# Reading a minibinder's interface with a stress-response A/B barrel protein

The binder covers a surface of mixed chemistry on its target, a bacterial stress-response A/B barrel domain-containing protein. A basic helix leads into a loop offering hydrophobic side chains and accessible backbone, and the site continues across an acidic helix to a tryptophan on a strand.

Target sequence: MLETGPVGKVRNACKRCKIGLEMLVHIVCWKYTPETTPAQREEHIARLRVLPNIIPNIVSFEVGADVLHLERSFDTGLVVKYPDRADLDLYTDHPEHQKVAALGKEIADKVVSVDFFV

Starting minibinder, 92 residues: SEERRRIERLMRRLAALLRRARRSPVDMSKAVLQLGYEIRDLAEEYGTDDLNKRFRPLVPRLKAYQARRRAIRAAAAGGSGGSSAARRAAAQ

Modelled complex:
């Protein structure tokens, strides 16, 4: 017997593709530099929160400051849901997103992300 | 049940919004998408074969709406772009 159990059906990230209504989840985390001020953090979050009001085809949008402050914690997290990859690309290429992304790169030491279908 | 009646009301609302969105796609974009995905999630939790059959025809209408919204943005975004796109590897 295998450690992972018998070979069976593997969960498909696009399981809902048969009904044709998949969703792409986009997660980003920022770790700010030591020089980044609390006011800069608040501005970054505030400008991110404006984006779903101006960029189309966003299903949901959540952004906020970390509350656990663990060694592995980042400082700000974002979860956005889109209908598909084309809508993520629309967000990525949008001029208003590009302005906020430039601020994020200026004030963060590290930015990580993951993108997956549900 | 109460959940079934809720799903049916939401599906009727989505159909109505999709009809309106044909005339005014910009004004309706969040409402249409949020409702479509809310119905999907509820149907998966409480759905029956009957509810899924009724929801299935709304999916292509929602996808057509999504494509129209994308096309409006793509048409507005013309430009040289190539090197810029290569440098921007990840969304934030």
């Amino acid at each position: 017997m295998l450690e992972t159990g018998p070979v069976g059906k593997v969960r498909n990230a696009c399981k809902r593709c048969k009904i044709g209504l998949e969703m792409l989840v986009h997660i980003v985390c920022w770790k700010y530099t030591p020089e980044t001020t609390p006011a800069q953090r608040e501005e970054h979050i505030a400008r991110l929160r404006v984006l779903p009001n101006i960029i189309p085809n966003i299903v949901s949008f959540e952004v906020g400051a970390d509350v656990l402050h663990l060694e592995r914690s980042f400082d700000t997290g974002l979860v956005v849901k889109y209908p598909d990859r084309a809508d993520l690309d629309l967000y990525t290429d949008h001029p208003e997103h590009q302005k906020v992304a430039a601020l994020g790169k200026e004030i963060a030491d590290k930015v990580v992300s993951v993108d997956f279908f549900v | 049940s109460e959940e079934r009646r809720r799903i049916e009301r939401l599906m009727r609302r989505l159909a109505a919004l999709l009809r309106r969105a044909r005339r005014s796609p910009v004004d309706m974009s969040k409402a249409v998408l949020q409702l479509g995905y809310e119905i999907r999630d509820l149907a998966e939790e409480y759905g029956t074969d009957d509810l899924n059959k009724r929801f299935r025809p709304l999916v292509p209408r929602l996808k057509a709406y999504q494509a129209r919204r994308r096309a409006i943005r793509a048409a507005a975004a013309g430009g040289s772009g190539g090197s810029s796109a290569a440098r921007r590897a990840a969304a934030q």

The binder meets this surface with its second and third helices and its tail. All structures and binding effects here are computed rather than measured, so they may be mistaken. Each candidate is made from, and compared with, the incumbent, meaning the best design so far. Replacements are always in the binder, and target residues are labelled as such.

## A43L

Is the A43L variant predicted to bind more tightly than the starting design?

Result: Yes, it is predicted to bind more tightly. On helix 2, A43 has no lasting contact, whereas leucine reaches target I19. R56 also gains a hydrogen bond to the backbone of target K18, while Q66 loses one with target N57. The added hydrophobic packing probably explains the gain. A43L is carried forward.

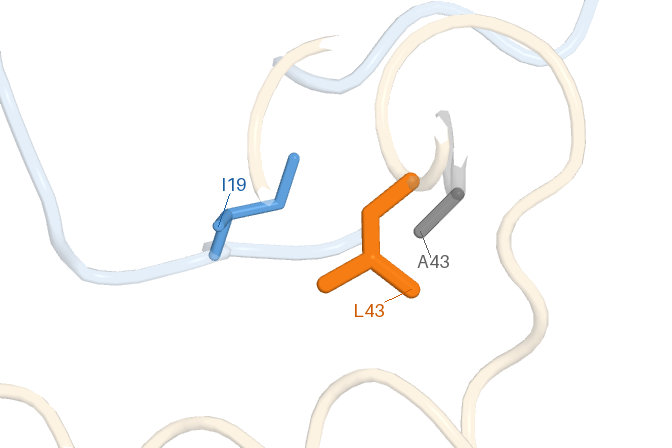
A43L beside target I19, with the old side chain gray, the new one orange and target residues blue. Each close-up shows one of several predicted models, with close polar atoms joined by dashes; the discussion ignores those that don't recur across predictions.

## N52Y/R70N

Is the N52Y/R70N version expected to be a better binder than the incumbent?

Result: No, it is modelled as a poorer binder. On helix 3, tyrosine rests against target K18 and I19, where N52 only grazes the latter. N70, however, gives up arginine's salt bridge to target D87. That loss may outweigh the new packing, although neither replacement is tested alone.

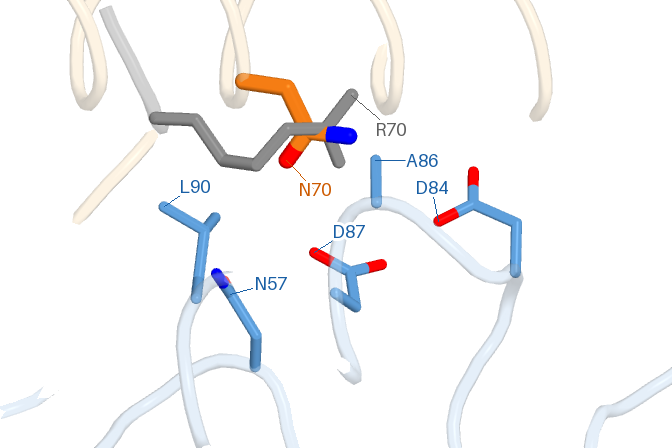
R70N near target N57, D84, D87 and L90.

## R40P

Is the R40P variant a stronger binder in the predictions?

Result: No, it is predicted to be far weaker. R40 hydrogen-bonds to the backbone of target L21 and V118 and lies against target L21 and M23. Proline contacts only target I19, cannot donate those bonds and may distort helix 2. A new salt bridge from D41 to target R16 does not appear to compensate.

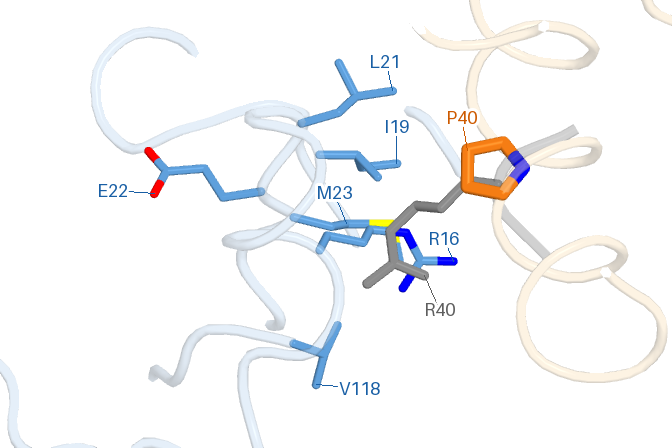
R40P among target I19, L21, M23 and V118.

## R73L/A91G

Would R73L/A91G be expected to mature affinity?

Result: No, it erodes predicted affinity. Leucine keeps the contact that R73 makes with target P56. In the tail, glycine loses alanine's packing against target T92 and only brushes target W30, while R40 loses contact with target M23. A looser tail is plausible, but the two effects cannot be separated.

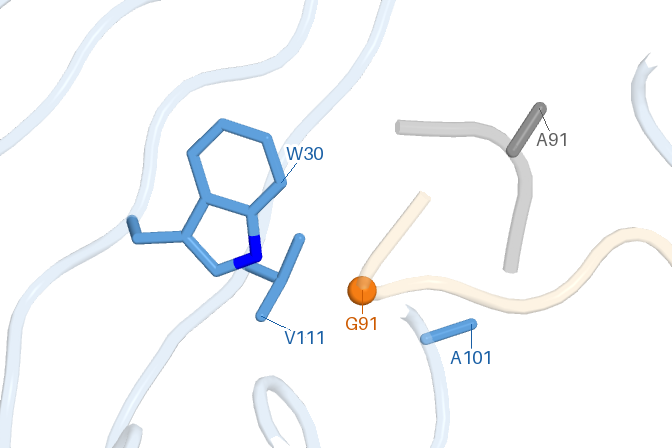
A91G with target W30, A101 and V111, the old binder laid onto the new pose.

## K63W

K63W: a good or bad idea for predicted binding?

Result: A bad idea; predicted binding drops sharply. K63, on helix 3, hardly meets target L21, while tryptophan lies against target L21 and P83. E44 gains a backbone hydrogen bond with target K15, but V59 leaves target G20. The large ring may fit awkwardly, though the contacts do not explain so steep a fall.

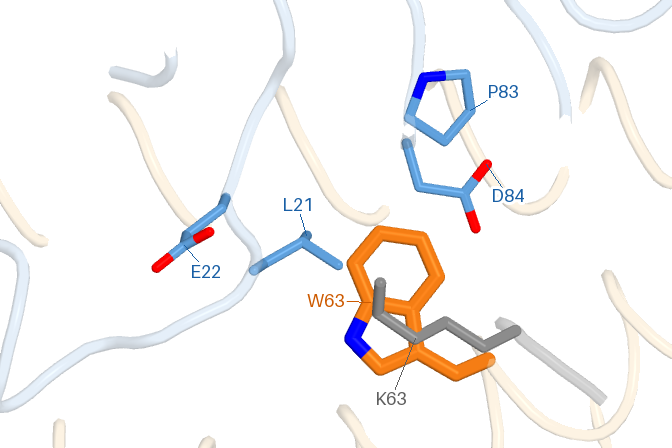
K63W near target L21, E22, P83 and D84.

## K63F

What consequence does K63F have for modelled binding?

Result: Essentially none; modelled binding is about the same. Phenylalanine reaches target L21, P83 and D84, and gains elsewhere include a salt bridge from D49 to target K18. This smaller ring seems easier to accommodate than tryptophan, yet the extra contacts bring no clear advantage. The A43L design remains the incumbent.

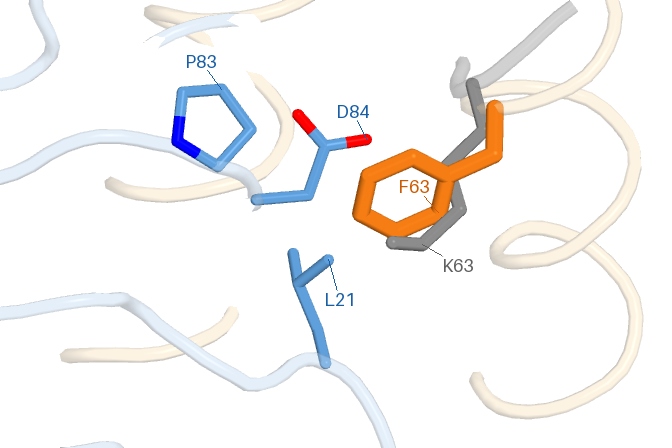
K63F near target L21, P83 and D84.

## E44Y/K63I

Is E44Y/K63I predicted to bind more tightly than the incumbent?

Result: No; predicted binding is weaker. E44, on helix 2, has only glancing contacts, while Y44 packs against target K15 and I19 and makes a backbone hydrogen bond with the former. I63, like lysine, scarcely reaches target L21. Despite gains elsewhere, R56 loses its bond to target K18 and V59 its contact with target G20, which may contribute.

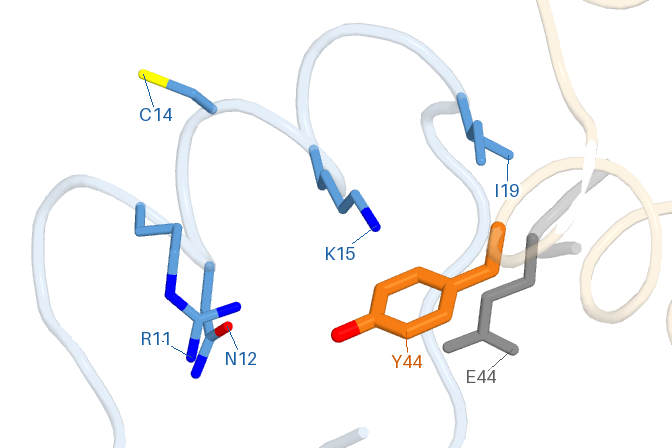
E44Y near target N12, K15 and I19.

## E44D

Does E44D make a better predicted binder than the incumbent?

Result: No, the two are predicted to be on par. Glutamate skims target N12 and I19, and the shorter aspartate skims target K15. With the charge preserved and neither side chain firmly engaged, there is probably little to gain or lose.

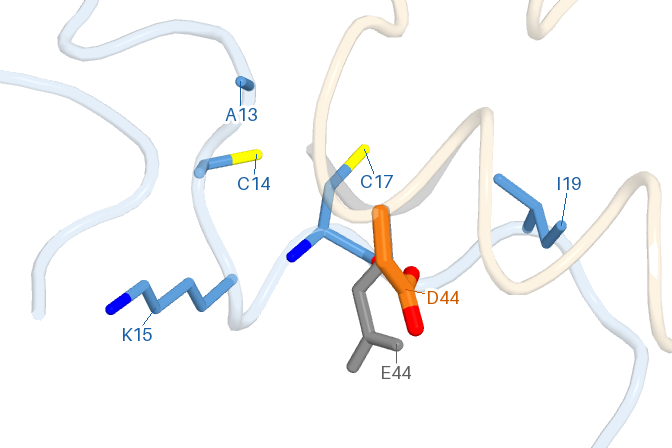
E44D near target K15, C17 and I19.

## L43Y

Is the L43Y variant computed to be a stronger binder?

Result: No, it is computed to be much weaker. Leucine sits against target I19, but the tyrosine candidate cannot be placed reliably, so its contacts are unknown. A bulky ring with a polar tip may not fit where leucine does.

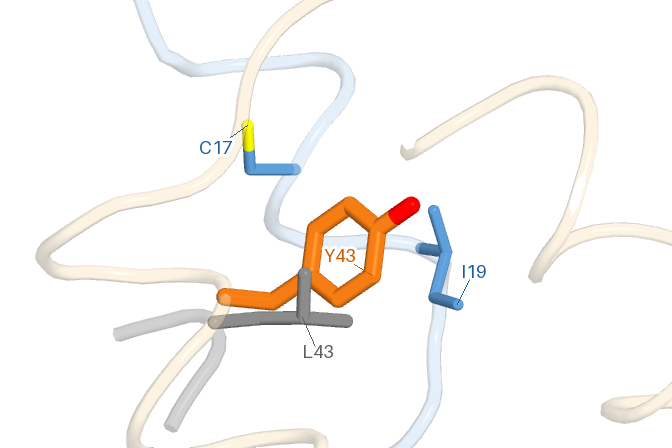
L43Y with target C17 and I19.

## L43M

Would L43M count as affinity-maturing in the predictions?

Result: No, predicted affinity declines. Methionine only brushes target I19. New contacts appear elsewhere, but R40 leaves target M23 and R56 loses its bond to target K18. Alongside alanine and tyrosine, this suggests that leucine's size and shape matter as well as its hydrophobicity.

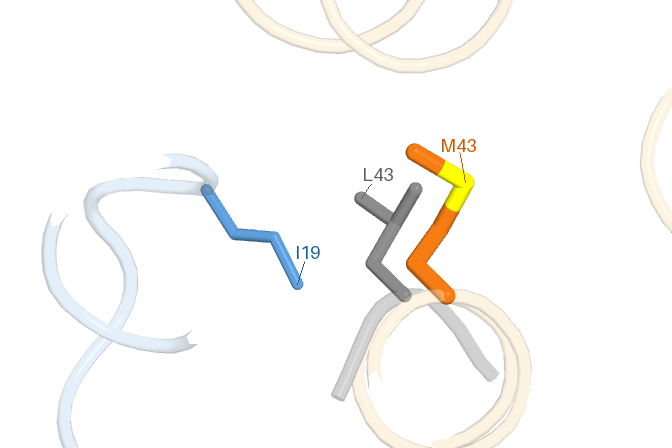
L43M beside target I19.

## N52I/L62I

N52I/L62I: a good or bad idea for modelled binding?

Result: A good idea; modelled affinity rises. N52 barely reaches target I19, but I52 nestles against target K15, K18 and I19, plausibly using the lysines' hydrocarbon stems. I62 turns a marginal contact with target L21 into packing. L43, E44 and G47 gain backbone hydrogen bonds with target K15, although Y37, R40 and V59 shed some packing. Neither replacement can take sole credit, and both join A43L in the incumbent.

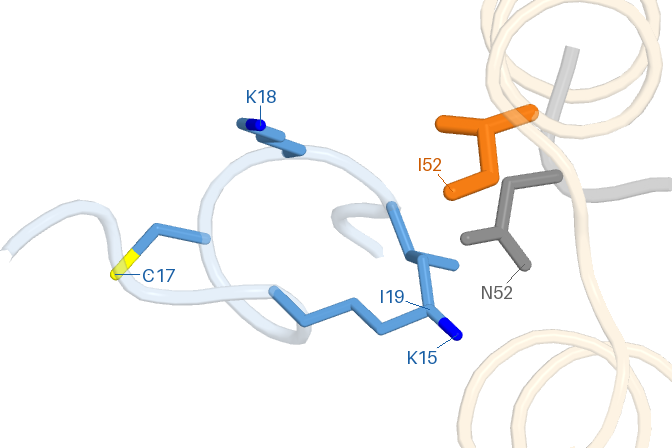
N52I among target K15, C17, K18 and I19.

## R70V/Q92H

What is R70V/Q92H expected to do to binding?

Result: Binding is expected to become far weaker. Valine cannot keep R70's salt bridges to target D84 and D87. At the tail's end, Q92 hydrogen-bonds to target W30, packs against target W30 and A101, and makes backbone hydrogen bonds with target Y91 and H97; histidine holds no stable contact. Either loss could be responsible, or both.

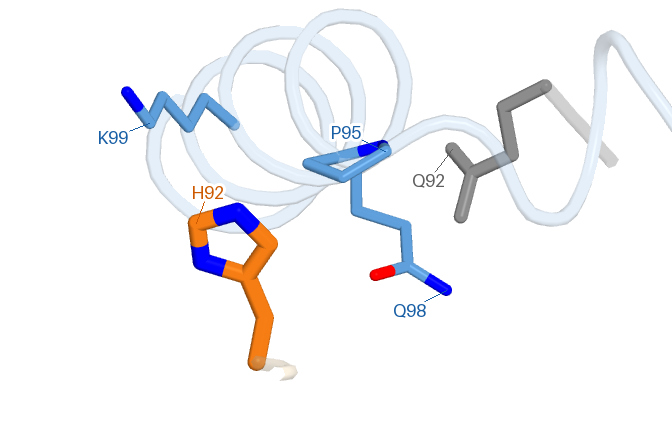
Q92H with target P95, Q98 and K99, the old binder laid onto the new pose.

## Q66V

Is Q66V predicted to bind more tightly than the incumbent?

Result: Yes, predicted binding is tighter. On helix 3, valine gives up glutamine's hydrogen bond to target N57 and barely meets that residue, so the local contacts do not explain the gain. Elsewhere, R40 gains a bond to the backbone of target G20 and D49 a salt bridge to target K18, while K63 loses its bond to target P83 and R88 nears the like-charged target R85. The benefit may be indirect. Q66V is carried forward.

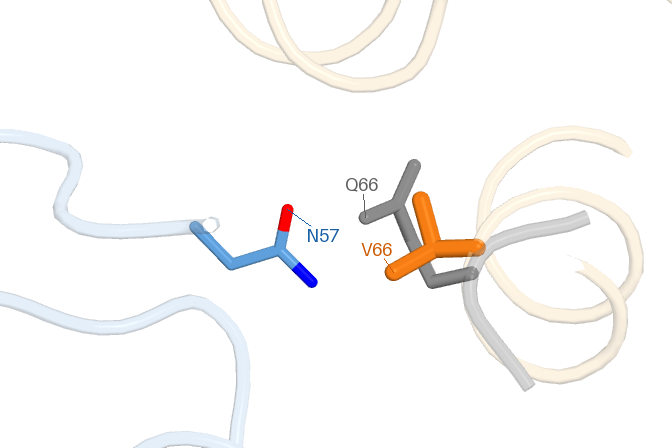
Q66V beside target N57.

## E44Y

Is the E44Y version expected to be a better binder than this incumbent?

Result: No, they are modelled as about equal. E44 now forms a salt bridge with target R16. Tyrosine loses it but packs against target R16, I19 and V118 and keeps the backbone bond with target K15. Packing apparently offsets the lost charge pair. E44 stays.

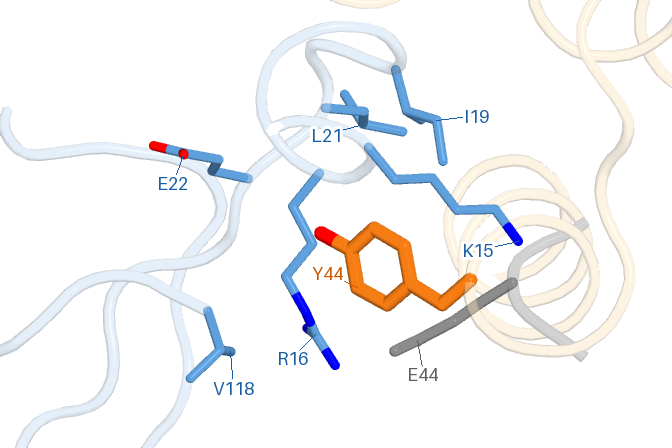
E44Y among target K15, R16, I19 and V118.

## R40W/I52L

Is R40W/I52L predicted to be a stronger binder?

Result: No, it is predicted to be far weaker. Tryptophan covers target K15, R16, I19 and L21 but loses arginine's bonds to the backbone of target G20, L21 and V118. L52 retains only a faint touch on target I19, and L43 loses its packing there. As with R40P, the missing hydrogen bonds are a likely cause, though I52L may contribute.

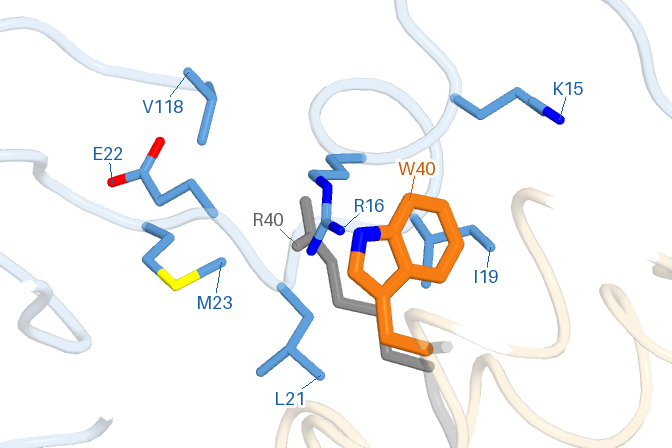
R40W among target K15, R16, I19, L21 and V118.

## L33R/A91E

Would L33R/A91E be expected to mature affinity?

Result: No, it greatly erodes predicted affinity. On helix 2, R33 keeps leucine's contact with target P83 and adds a hydrogen bond to target N57. E91 loses alanine's hold on target T92, Q92 loses its bonds with target W30 and Y91, and Y37 loses its bond to target E22. A dislodged tail may be the cause, but neither replacement is isolated.

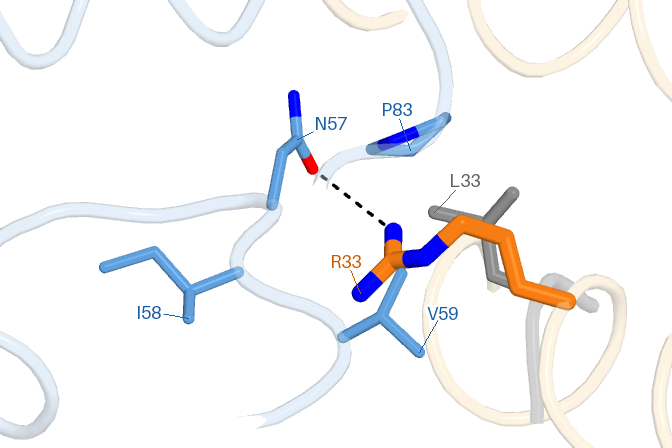
L33R near target N57, V59 and P83.

## E44P/K63Y

E44P/K63Y: a good or bad idea for computed binding?

Result: A bad idea; computed binding drops. K63 has no persistent contact here, whereas tyrosine meets target L21 and bonds to the backbone of target E22. Proline forfeits the salt bridge to target R16, L43 and G47 lose their backbone bonds with target K15, and R40 loses its bond to target G20. Proline may disturb the end of helix 2, though its effect is not separated from tyrosine's. The incumbent stands.

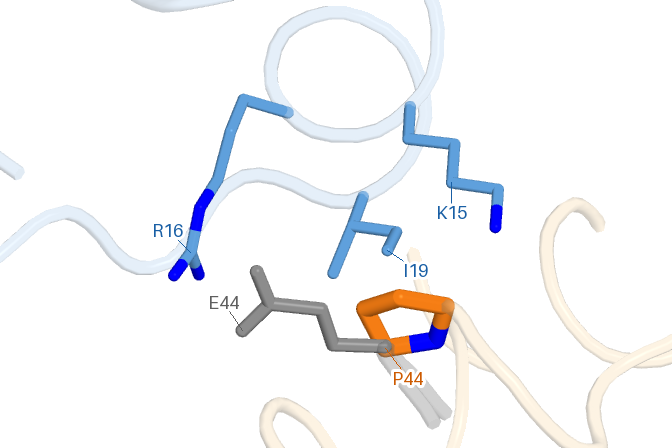
E44P near target K15, R16 and I19.

## A43L/N52I/L62I/Q66V

The best design overall carries A43L/N52I/L62I/Q66V. It is predicted to bind far better than the starting design, and its interface is modelled with confidence.

Final sequence: SEERRRIERLMRRLAALLRRARRSPVDMSKAVLQLGYEIRDLLEEYGTDDLIKRFRPLVPRIKAYVARRRAIRAAAAGGSGGSSAARRAAAQ

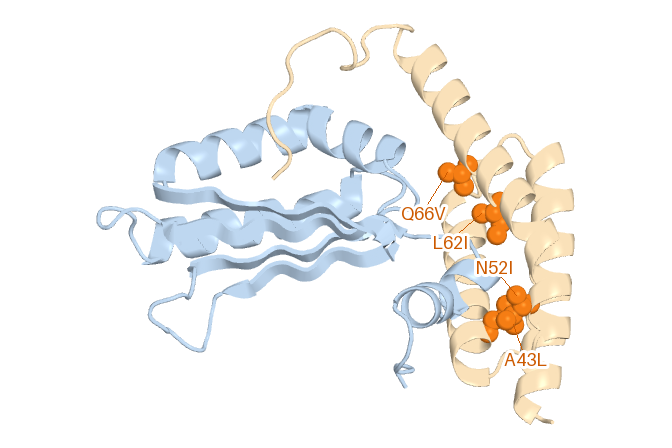
The final complex, with the target pale blue, the binder pale orange and side chains that differ from the start as orange spheres.

## What this target wants from a binder

The predictions favor branched aliphatic side chains around target I19 and L21: leucine at binder position 43, and isoleucines at 52 and 62, which are supported as a pair. Y37, F55 and V59 complete this hydrophobic cover. Valine is favored over glutamine at 66, for reasons that remain unclear.

They also favor keeping the polar anchors. Arginine at 40 bonds to the target's backbone, arginine at 70 pairs with target D84 and D87, and glutamine at 92 reaches target W30, with alanine at 91 resting on target T92. The evidence for 70, 91 and 92 comes only from paired replacements.

Position 44 tolerates aspartate or tyrosine, and 63 tolerates phenylalanine, without predicted gain. The predictions argue against proline at 40, tyrosine or methionine at 43, tryptophan at 63, and combinations that loosen the tail or trade the polar anchors for extra packing.